# Side-chain swaps in a nanobody against a DUF4390 protein

The target was a DUF4390 domain-containing protein from Gemmatimonadota.

Target sequence: MRLAVLLGALLAGRLGGQERPALRVDLGGTDPPEALVSVRDLLSEQRFLQALESGFPLYVEYQVTLRRTGSWRDRTVGQPVVWEYVVLLDPVRERFTVETPDGTESLPDRGALRPRLAQVYRVPLDPGAPGEYYYAGEVTARTLSDQDVDETFAWLKGQSGRPGLLDRIARRVLVEVAPLPRLKLSARSAMFVWR

Starting nanobody, numbered sequentially along the chain: QVQLQESGGGLVQAGGSLRLSCAASGRILRRSLVGWYRQAPGKERELVATISRLGSTNYADSVRGRFTIARDNAKNTVYLQMNSLNPEDTAVYYCNANKFSPGSPGHDNYWGQGTQVTVSS

Predicted structure:
């Protein structure tokens, strides 16, 4: 068996993909078609769930761009679209939370968490001009260290008397000495023509 | 009010370099996809480079290899290093910070006022 060292995330998916995380970018039924973006089996990367159960948050970030094909090279059209969420296991309530800038969702167990992490997102972008196009998608999943929270995600800290994400992390003994788990996935849609 | 402030523009000879900076009050740059865009007179605004919260970068083909975008979260600043400038790089350069909320498209979209870059031959 040949190791496909070319791209860290791509060749393992060719061997079956059944328990390996994968990003899909499909075309929706709108005119122009919107991107339909989802990740399946993110928690089959068991290091993420193990880290969650040890009190480390899981950060997930999506990026979608509209690309126009050309005879010389493809180019990005308009602004990339990016959104994210953070997953935490609340050790007191034994529930998962999904934190977004718009609010917090509480989930009772991993059976509820799995379909939430596989949610399909609809991303409408406008080509603006006639041409051939496709969507390019990227997902980055990363377990956050205490330093990451302090430096980049301080907005996750609790306010107004509520225990925050940092307060819950601080209650756990952190024994992780290896690099924290991370994963990057890429995919693209089928091509479409816009008049 | 949150505001992005660009700096570092100016006049430079072809082949020269400039470094643009984008700073913000608060921590909006840490929470956003940050990008540099440019607009030449009579042309549409075009994407130059982006950097994600995790540090992943993307570049327009016309600037790849010549421009570098970098994030300094400690200083709440994003930089655009522009090398090997040519007259076609002449434009107003804008910093953008945006965050898409699924179900509320176009939310949390901030622009700076722009900084002029002029490359003379």
């Amino acid at each position: 068996m040949r190791l496909a060292v070319l791209l860290g995330a791509l060749l393992a998916g060719r061997l079956g993909g059944q328990e390996r995380p994968a990003l899909r970018v499909d075309l929706g039924g709108t005119d122009p078609p919107e991107a339909l973006v989802s990740v399946r089996d993110l928690l089959s990367e068991q290091r993420f769930l193990q880290a969650l159960e040890s009190g480390f948050p899981l950060y997930v970030e999506y990026q979608v761009t509209l690309r126009r094909t050309g005879s010389w090279r493809d180019r990005t059209v308009g602004q990339p679209v990016v959104w994210e969420y953070v997953v935490l296991l609340d050790p007191v309530r034994e529930r998962f939370t999904v934190e977004t800038p718009d609010g917090t969702e509480s989930l009772p167990d991993r059976g509820a968490l799995r379909p939430r992490l596989a949610q399909v997102y609809r991303v409408p972008l406008d080509p603006g001009a006639p041409g051939e196009y496709y969507y390019a998608g990227e997902v980055t999943a990363r377990t956050l260290s205490d330093q990451d929270v302090d430096e980049t995600f301080a907005w996750l800290k609790g306010q107004s008397g509520r225990p925050g994400l940092l307060d819950r992390i601080a209650r756990r003994v952190l024994v992780e000495v290896a690099p924290l788990p991370r994963l990057k996935l890429s995919a693209r849609s089928a091509m479409f023509v816009w008049r | 009010q949150v505001q992005l402030q660009e700096s570092g523009g100016g006049l430079v000879q072809a082949g020269g370099s400039l470094r643009l900076s984008c700073a913000a009050s608060g921590r909006i740059l840490r929470r956003s996809l940050v990008g540099w865009y440019r607009q030449a007179p009579g042309k549409e605004r075009e994407l130059v480079a982006t950097i994600s919260r995790l540090g992943s970068t993307n570049y327009a083909d016309s600037v790849r290899g010549r421009f570098t975008i970098a994030r300094d979260n400690a200083k709440n600043t994003v930089y655009l290093q522009m090398n090997s400038l040519n007259p076609e790089d002449t434009a107003v350069y804008y910093c953008n910070a945006n965050k898409f909320s699924p179900g509320s498209p176009g939310h949390d979209n901030y622009w700076g006022q722009g900084t002029q870059v002029t490359v003379s031959s």

All structures and binding outcomes here were computed, not measured.

## 1. N109L

The binder's N109, in CDR3, only grazed target Q79. With N109L, the binder's predicted hold on the target loosened, and the starting design remained the running best. The variant could not be placed reliably, and so faint an original contact did not explain the loss.

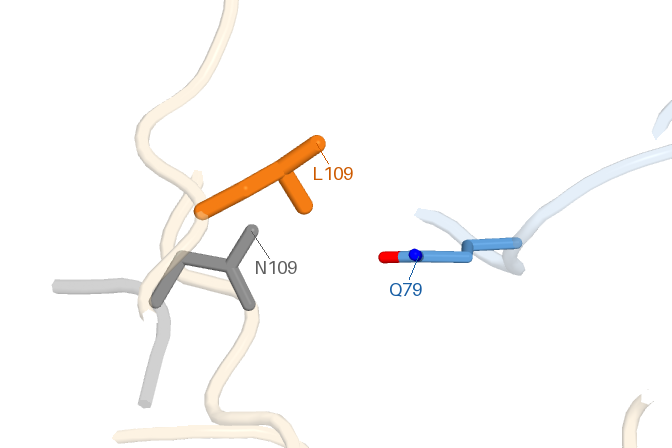
N109L beside target Q79, with the old side chain gray, the new one orange and the target's residues blue. In every panel, a dashed line is a polar contact in that particular model; the text counts only contacts that most of the models share.

## 2. S56N

In CDR2, S56 lay just within reach of target E138 and K184. Swapping it for asparagine boosted predicted binding, and the change was kept. N56 hydrogen-bonded to both residues, while binder N58 gained a hydrogen bond to target Q63. The longer amide probably reached partners that serine could not.

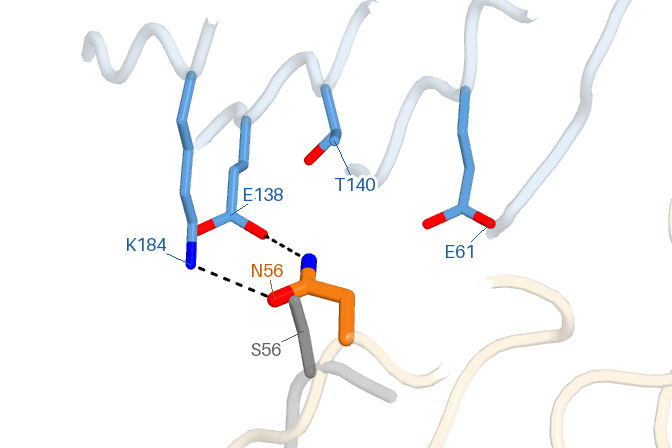
S56N with target E61, E138, T140 and K184.

## 3. R53Q, L54P and N56D

This step changed three CDR2 residues. R53 had rested against target F153 and formed a salt bridge with E84, L54 had lain against target Y59, R142 and F153, and N56 had bonded to target E138 and K184. When the swaps entered the running best, modelled binding declined sharply, and all were dropped.

No dependable pose emerged. Proline may have distorted the loop, or aspartate may have repelled target E138, but no single swap could be blamed.

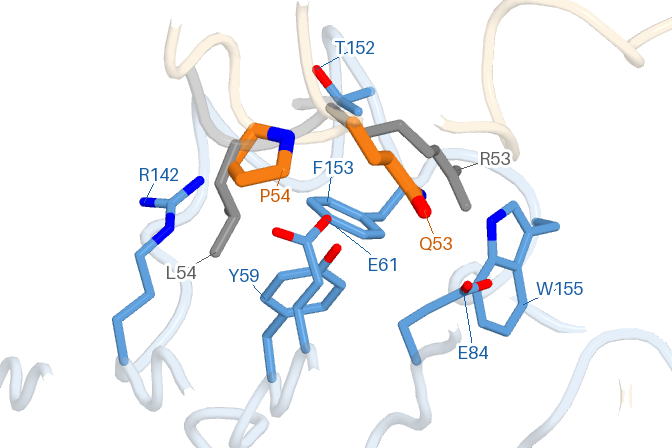
R53Q and L54P among target residues including Y59, E84, R142 and F153.

## 4. S32N

S32, in CDR1, had no lasting contact with the target. The predicted interaction benefited from S32N, and the variant became the running best. N32 made no consistent contact either, so the contacts left the gain unexplained.

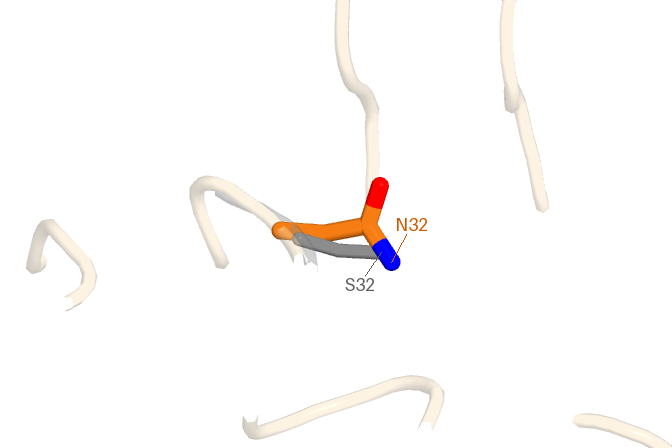
S32N, with no target residue near enough to draw.

## 5. S52G

S52, in CDR2, had hydrogen-bonded to target E61. With S52G, the computed grip on the target weakened, so serine stayed. Glycine merely brushed E61, which suggested that the serine hydroxyl was a useful partner for that carboxylate.

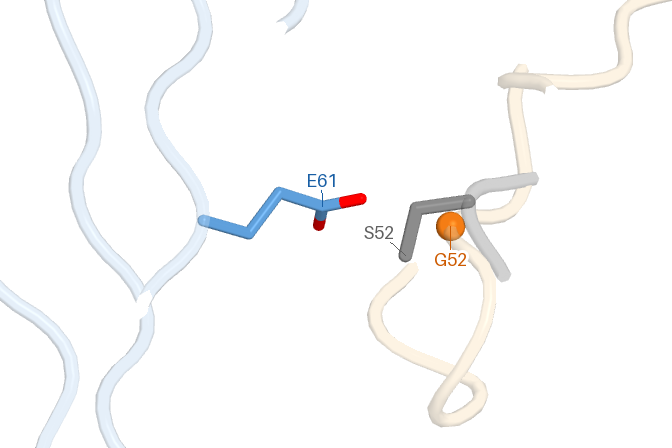
S52G next to target E61.

## 6. L33D

L33, in CDR1, had nestled against target P80 and V82. In this binder, L33D greatly reduced predicted binding and was discarded. The complex had no convincing modelled arrangement. A likely cause was the cost of stripping water from a carboxylate to set it on a nonpolar patch.

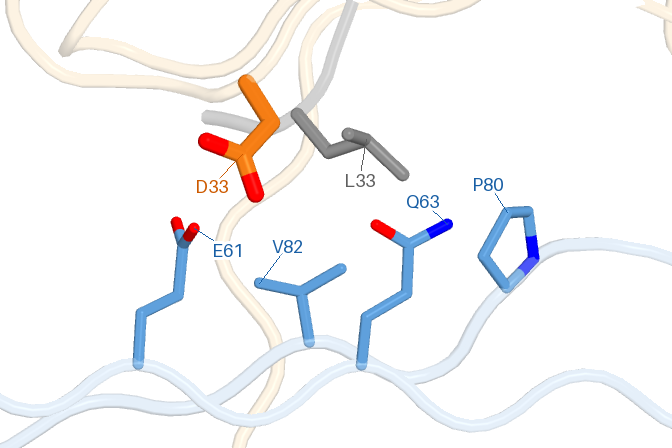
L33D with target E61, Q63, P80 and V82.

## 7. P105G

P105, in CDR3, did not engage the target consistently. When P105G was introduced into the running best, predicted binding improved, and the swap was carried forward.

G105 also stayed off the target, but the backbones of binder G103 and S104 gained hydrogen bonds to target D102, replacing one from binder S101. Binder R53 also met target Y59. Removing proline's rigid ring may have let the loop settle into a better fit.

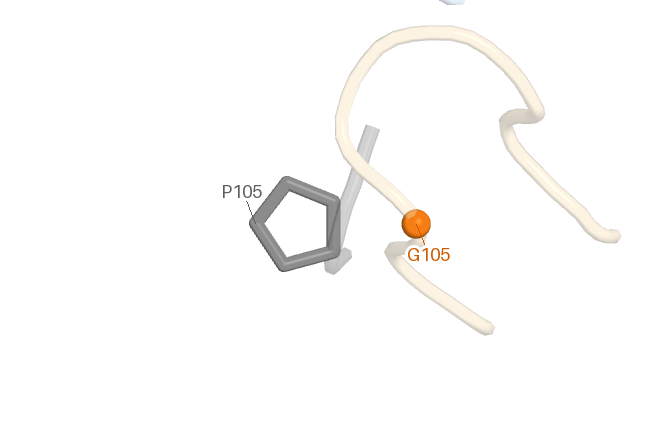
P105G, with the old binder laid onto the new pose and no target residue near enough to draw.

## 8. N56R, F100Y and S101Y

By now N56, in CDR2, hydrogen-bonded to target T140. In CDR3, F100 lay on target V81 and W83 and paired backbones with V82, while S101 skimmed target P101 and D102. The modelled interaction between the target and the triple variant benefited, making it the running best.

R56 kept the T140 bond, formed salt bridges with target E61 and E138, and pressed against Q63 and E138. Y100 stayed on V81 and W83 without the backbone bond, and Y101 leaned on target P101 and D102. Binder R30 gained a salt bridge to target E151. Charge pairing and fuller aromatic packing were both plausible contributors, though neither was tested alone.

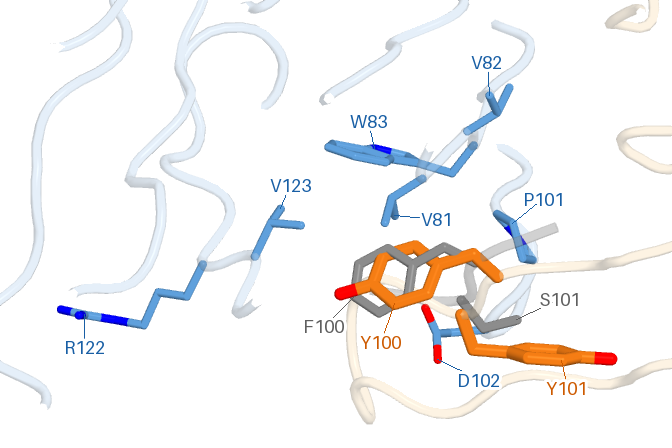
F100Y and S101Y with target residues including V81, W83, P101 and D102.

## 9. N109V

Binder N109 still made only glancing contact with target Q79. With N109V, the predicted hold was essentially unchanged, and asparagine was retained. Valine found no stable partner. Binder L33 traded target P80 for Q79, and binder R56 lost its packing against target E138. These shifts did not explain why valine was tolerated where leucine had not been.

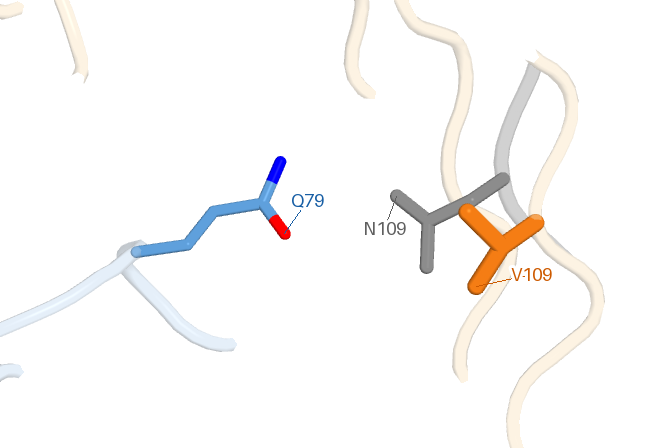
N109V near target Q79.

## 10. R53A, L54F and G103D

In CDR2, R53 now rested only on target Y59, while L54 touched target Y59, E61 and R142 and bonded to E61 through its backbone. In CDR3, the G103 backbone bonded to target D102. Together, the swaps boosted computed binding and were adopted.

F54 kept leucine's contacts and added target T140, and the A53 backbone bonded to target E61. D103 kept its backbone bond and gained a hydrogen bond to target Q119, although it lay against the similarly charged target D102. Binder L33 also reached target Q79. The broader ring at 54 may have covered the target's strands better, but its share of the gain was not isolated.

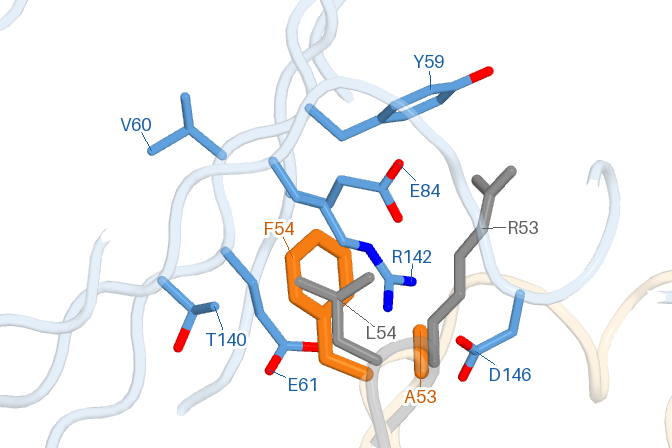
L54F and R53A with target residues including Y59, E61, T140 and R142.

## 11. D103G

This reversal removed the binder aspartate that touched target D102 and Q119. When it was made, predicted binding held about steady, and the running best kept D103. Glycine preserved the backbone bond to target D102, while binder S104 lost a hydrogen bond to that residue.

Aspartate's extra bonds may have been offset by charge repulsion. The gain in step 10 therefore probably came from the CDR2 pair.

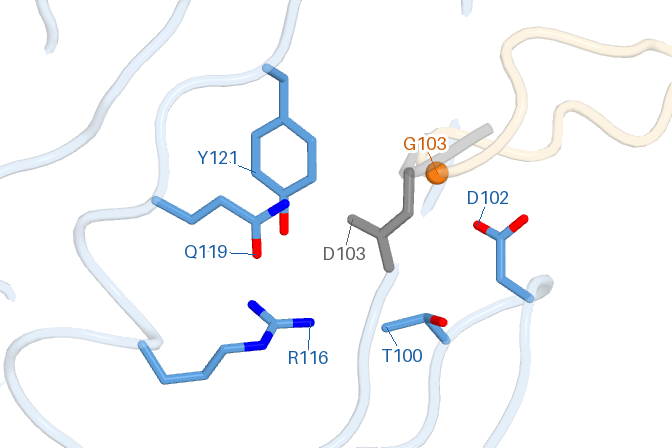
D103G with target T100, D102, R116, Q119 and Y121.

## 12. R27V, R30A and F54L

In CDR1, R27 had grazed target Q147 and R30 had rested on it. F54 had covered target Y59, E61, T140 and R142. The predicted interaction suffered in this variant, which was set aside.

The binder shifted, V27 and A30 had no lasting contacts, and L54 held only target Y59. Binder R31 lost a salt bridge to target E99, and contacts around target Q79 rearranged. Losing the ring at 54 was a plausible cause, though the two lost arginines could also have mattered.

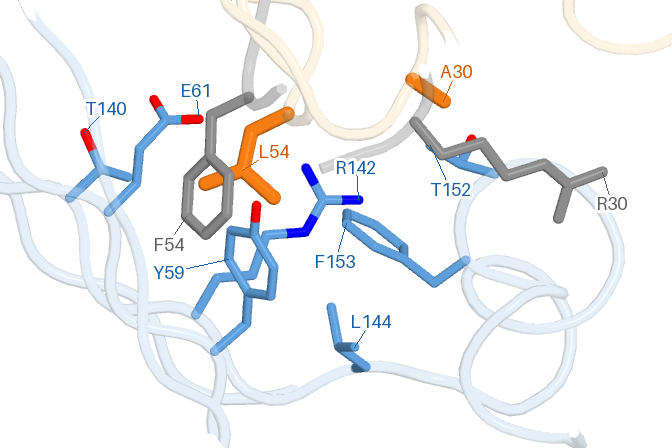
F54L and R30A with target residues including Y59, E61, T140 and R142.

## 13. R30L

Binder R30, which lay against target Q147, was next swapped alone. With R30L, the modelled hold stayed much the same, and arginine remained. Leucine also sat against Q147, suggesting that this contact needed no positive charge.

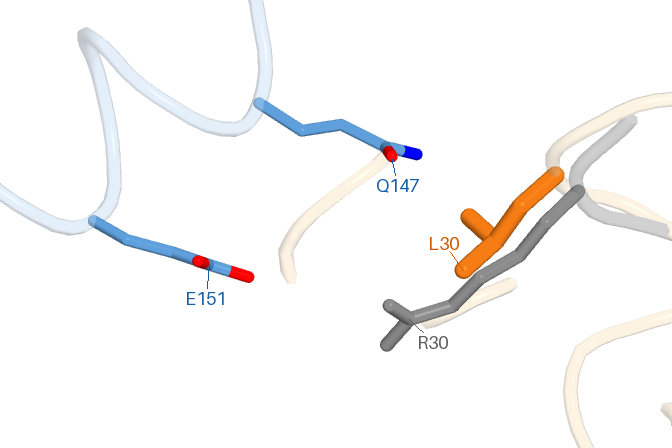
R30L beside target Q147 and E151.

## 14. P102Y, D103Y and H107E

In CDR3, P102 had fitted against target W83, P101 and Y121, D103 had engaged target D102 and Q119, and H107 had touched target V81. In this binder, the swaps cut predicted binding severely and were rejected.

In the altered pose, Y102 kept only target Y121, Y103 met target P101, and E107 had no regular partner. Binder R31 lost target E99 and binder L33 lost target Q79 and P80, although new contacts formed elsewhere. Two bulky rings may have crowded the loop, and glutamate probably suited V81 poorly, but these effects could not be separated.

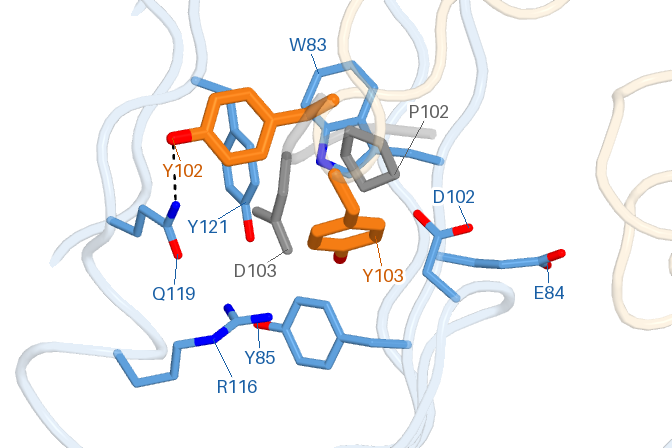
P102Y and D103Y with target residues including W83, D102, Q119 and Y121.

## 15. R31F, K99R and Y101R

R31, in CDR1, had formed a salt bridge with target E99. In CDR3, K99 had touched target P101, and Y101 had touched target P101 and D102. When these swaps were introduced, computed binding fell steeply, and the running best stood.

F31 only skimmed target W155. Both new arginines kept the old packing partners, and R99 added a hydrogen bond to the backbone of target P101. However, the binder moved, losing the hydrogen bonds from its Y37 to target Q79 and from its A53 to target E61. The missing salt bridge may have contributed, but R31F was never tested alone.

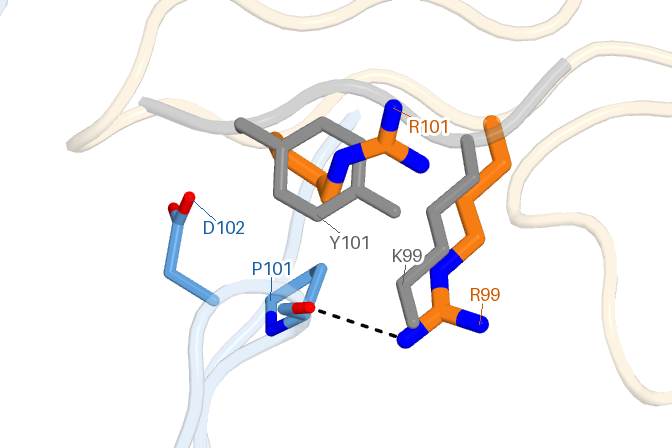
Y101R and K99R with target P101 and D102.

## The overall best design

The design from step 10 was the overall best, with far better predicted binding than the start. It carried S32N, R53A, L54F, S56R (by way of asparagine), F100Y, S101Y, G103D and P105G.

Final sequence: QVQLQESGGGLVQAGGSLRLSCAASGRILRRNLVGWYRQAPGKERELVATISAFGRTNYADSVRGRFTIARDNAKNTVYLQMNSLNPEDTAVYYCNANKYYPDSGGHDNYWGQGTQVTVSS

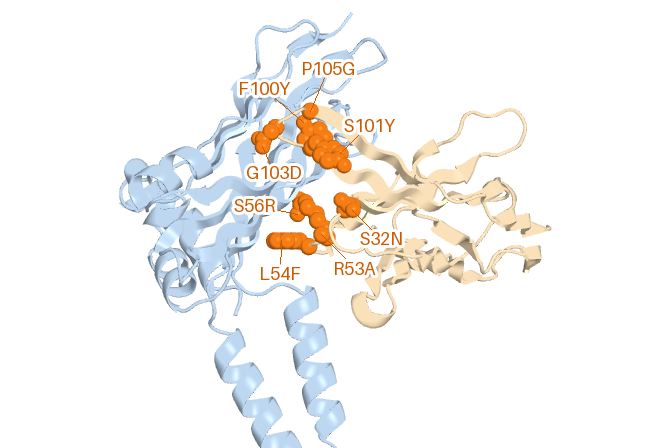
The whole final complex, with the target pale blue, the binder pale orange and the side chains that differ from the start as orange spheres.

## What this target wants from a binder

In CDR2, the predictions favored serine at 52 for target E61 and a longer hydrogen-bond donor at 56, ultimately arginine, for target E138. They also favored alanine at 53 with phenylalanine at 54, the ring covering target Y59, T140 and R142. Support for R56, A53 and F54 came only from combined swaps.

In CDR1, they favored nonpolar L33 on target P80 and V82, and probably a positive charge at 31 facing target E99. The preferred CDR3 set aromatic Y100 on target V81 and W83, Y101 on target P101 and D102, and compact P102 against target W83 and Y121. Binder N32 and G105 helped without steady contacts of their own, while positions 30 and 103 each tolerated an alternative.

The predictions argued against aspartate at binder position 33, glycine at 52 and leucine at 109. They also disfavored the combinations that put proline and an acid into CDR2, shrank F54 while removing CDR1 arginines, added bulky rings at 102 and 103, or replaced R31 while adding arginines to CDR3.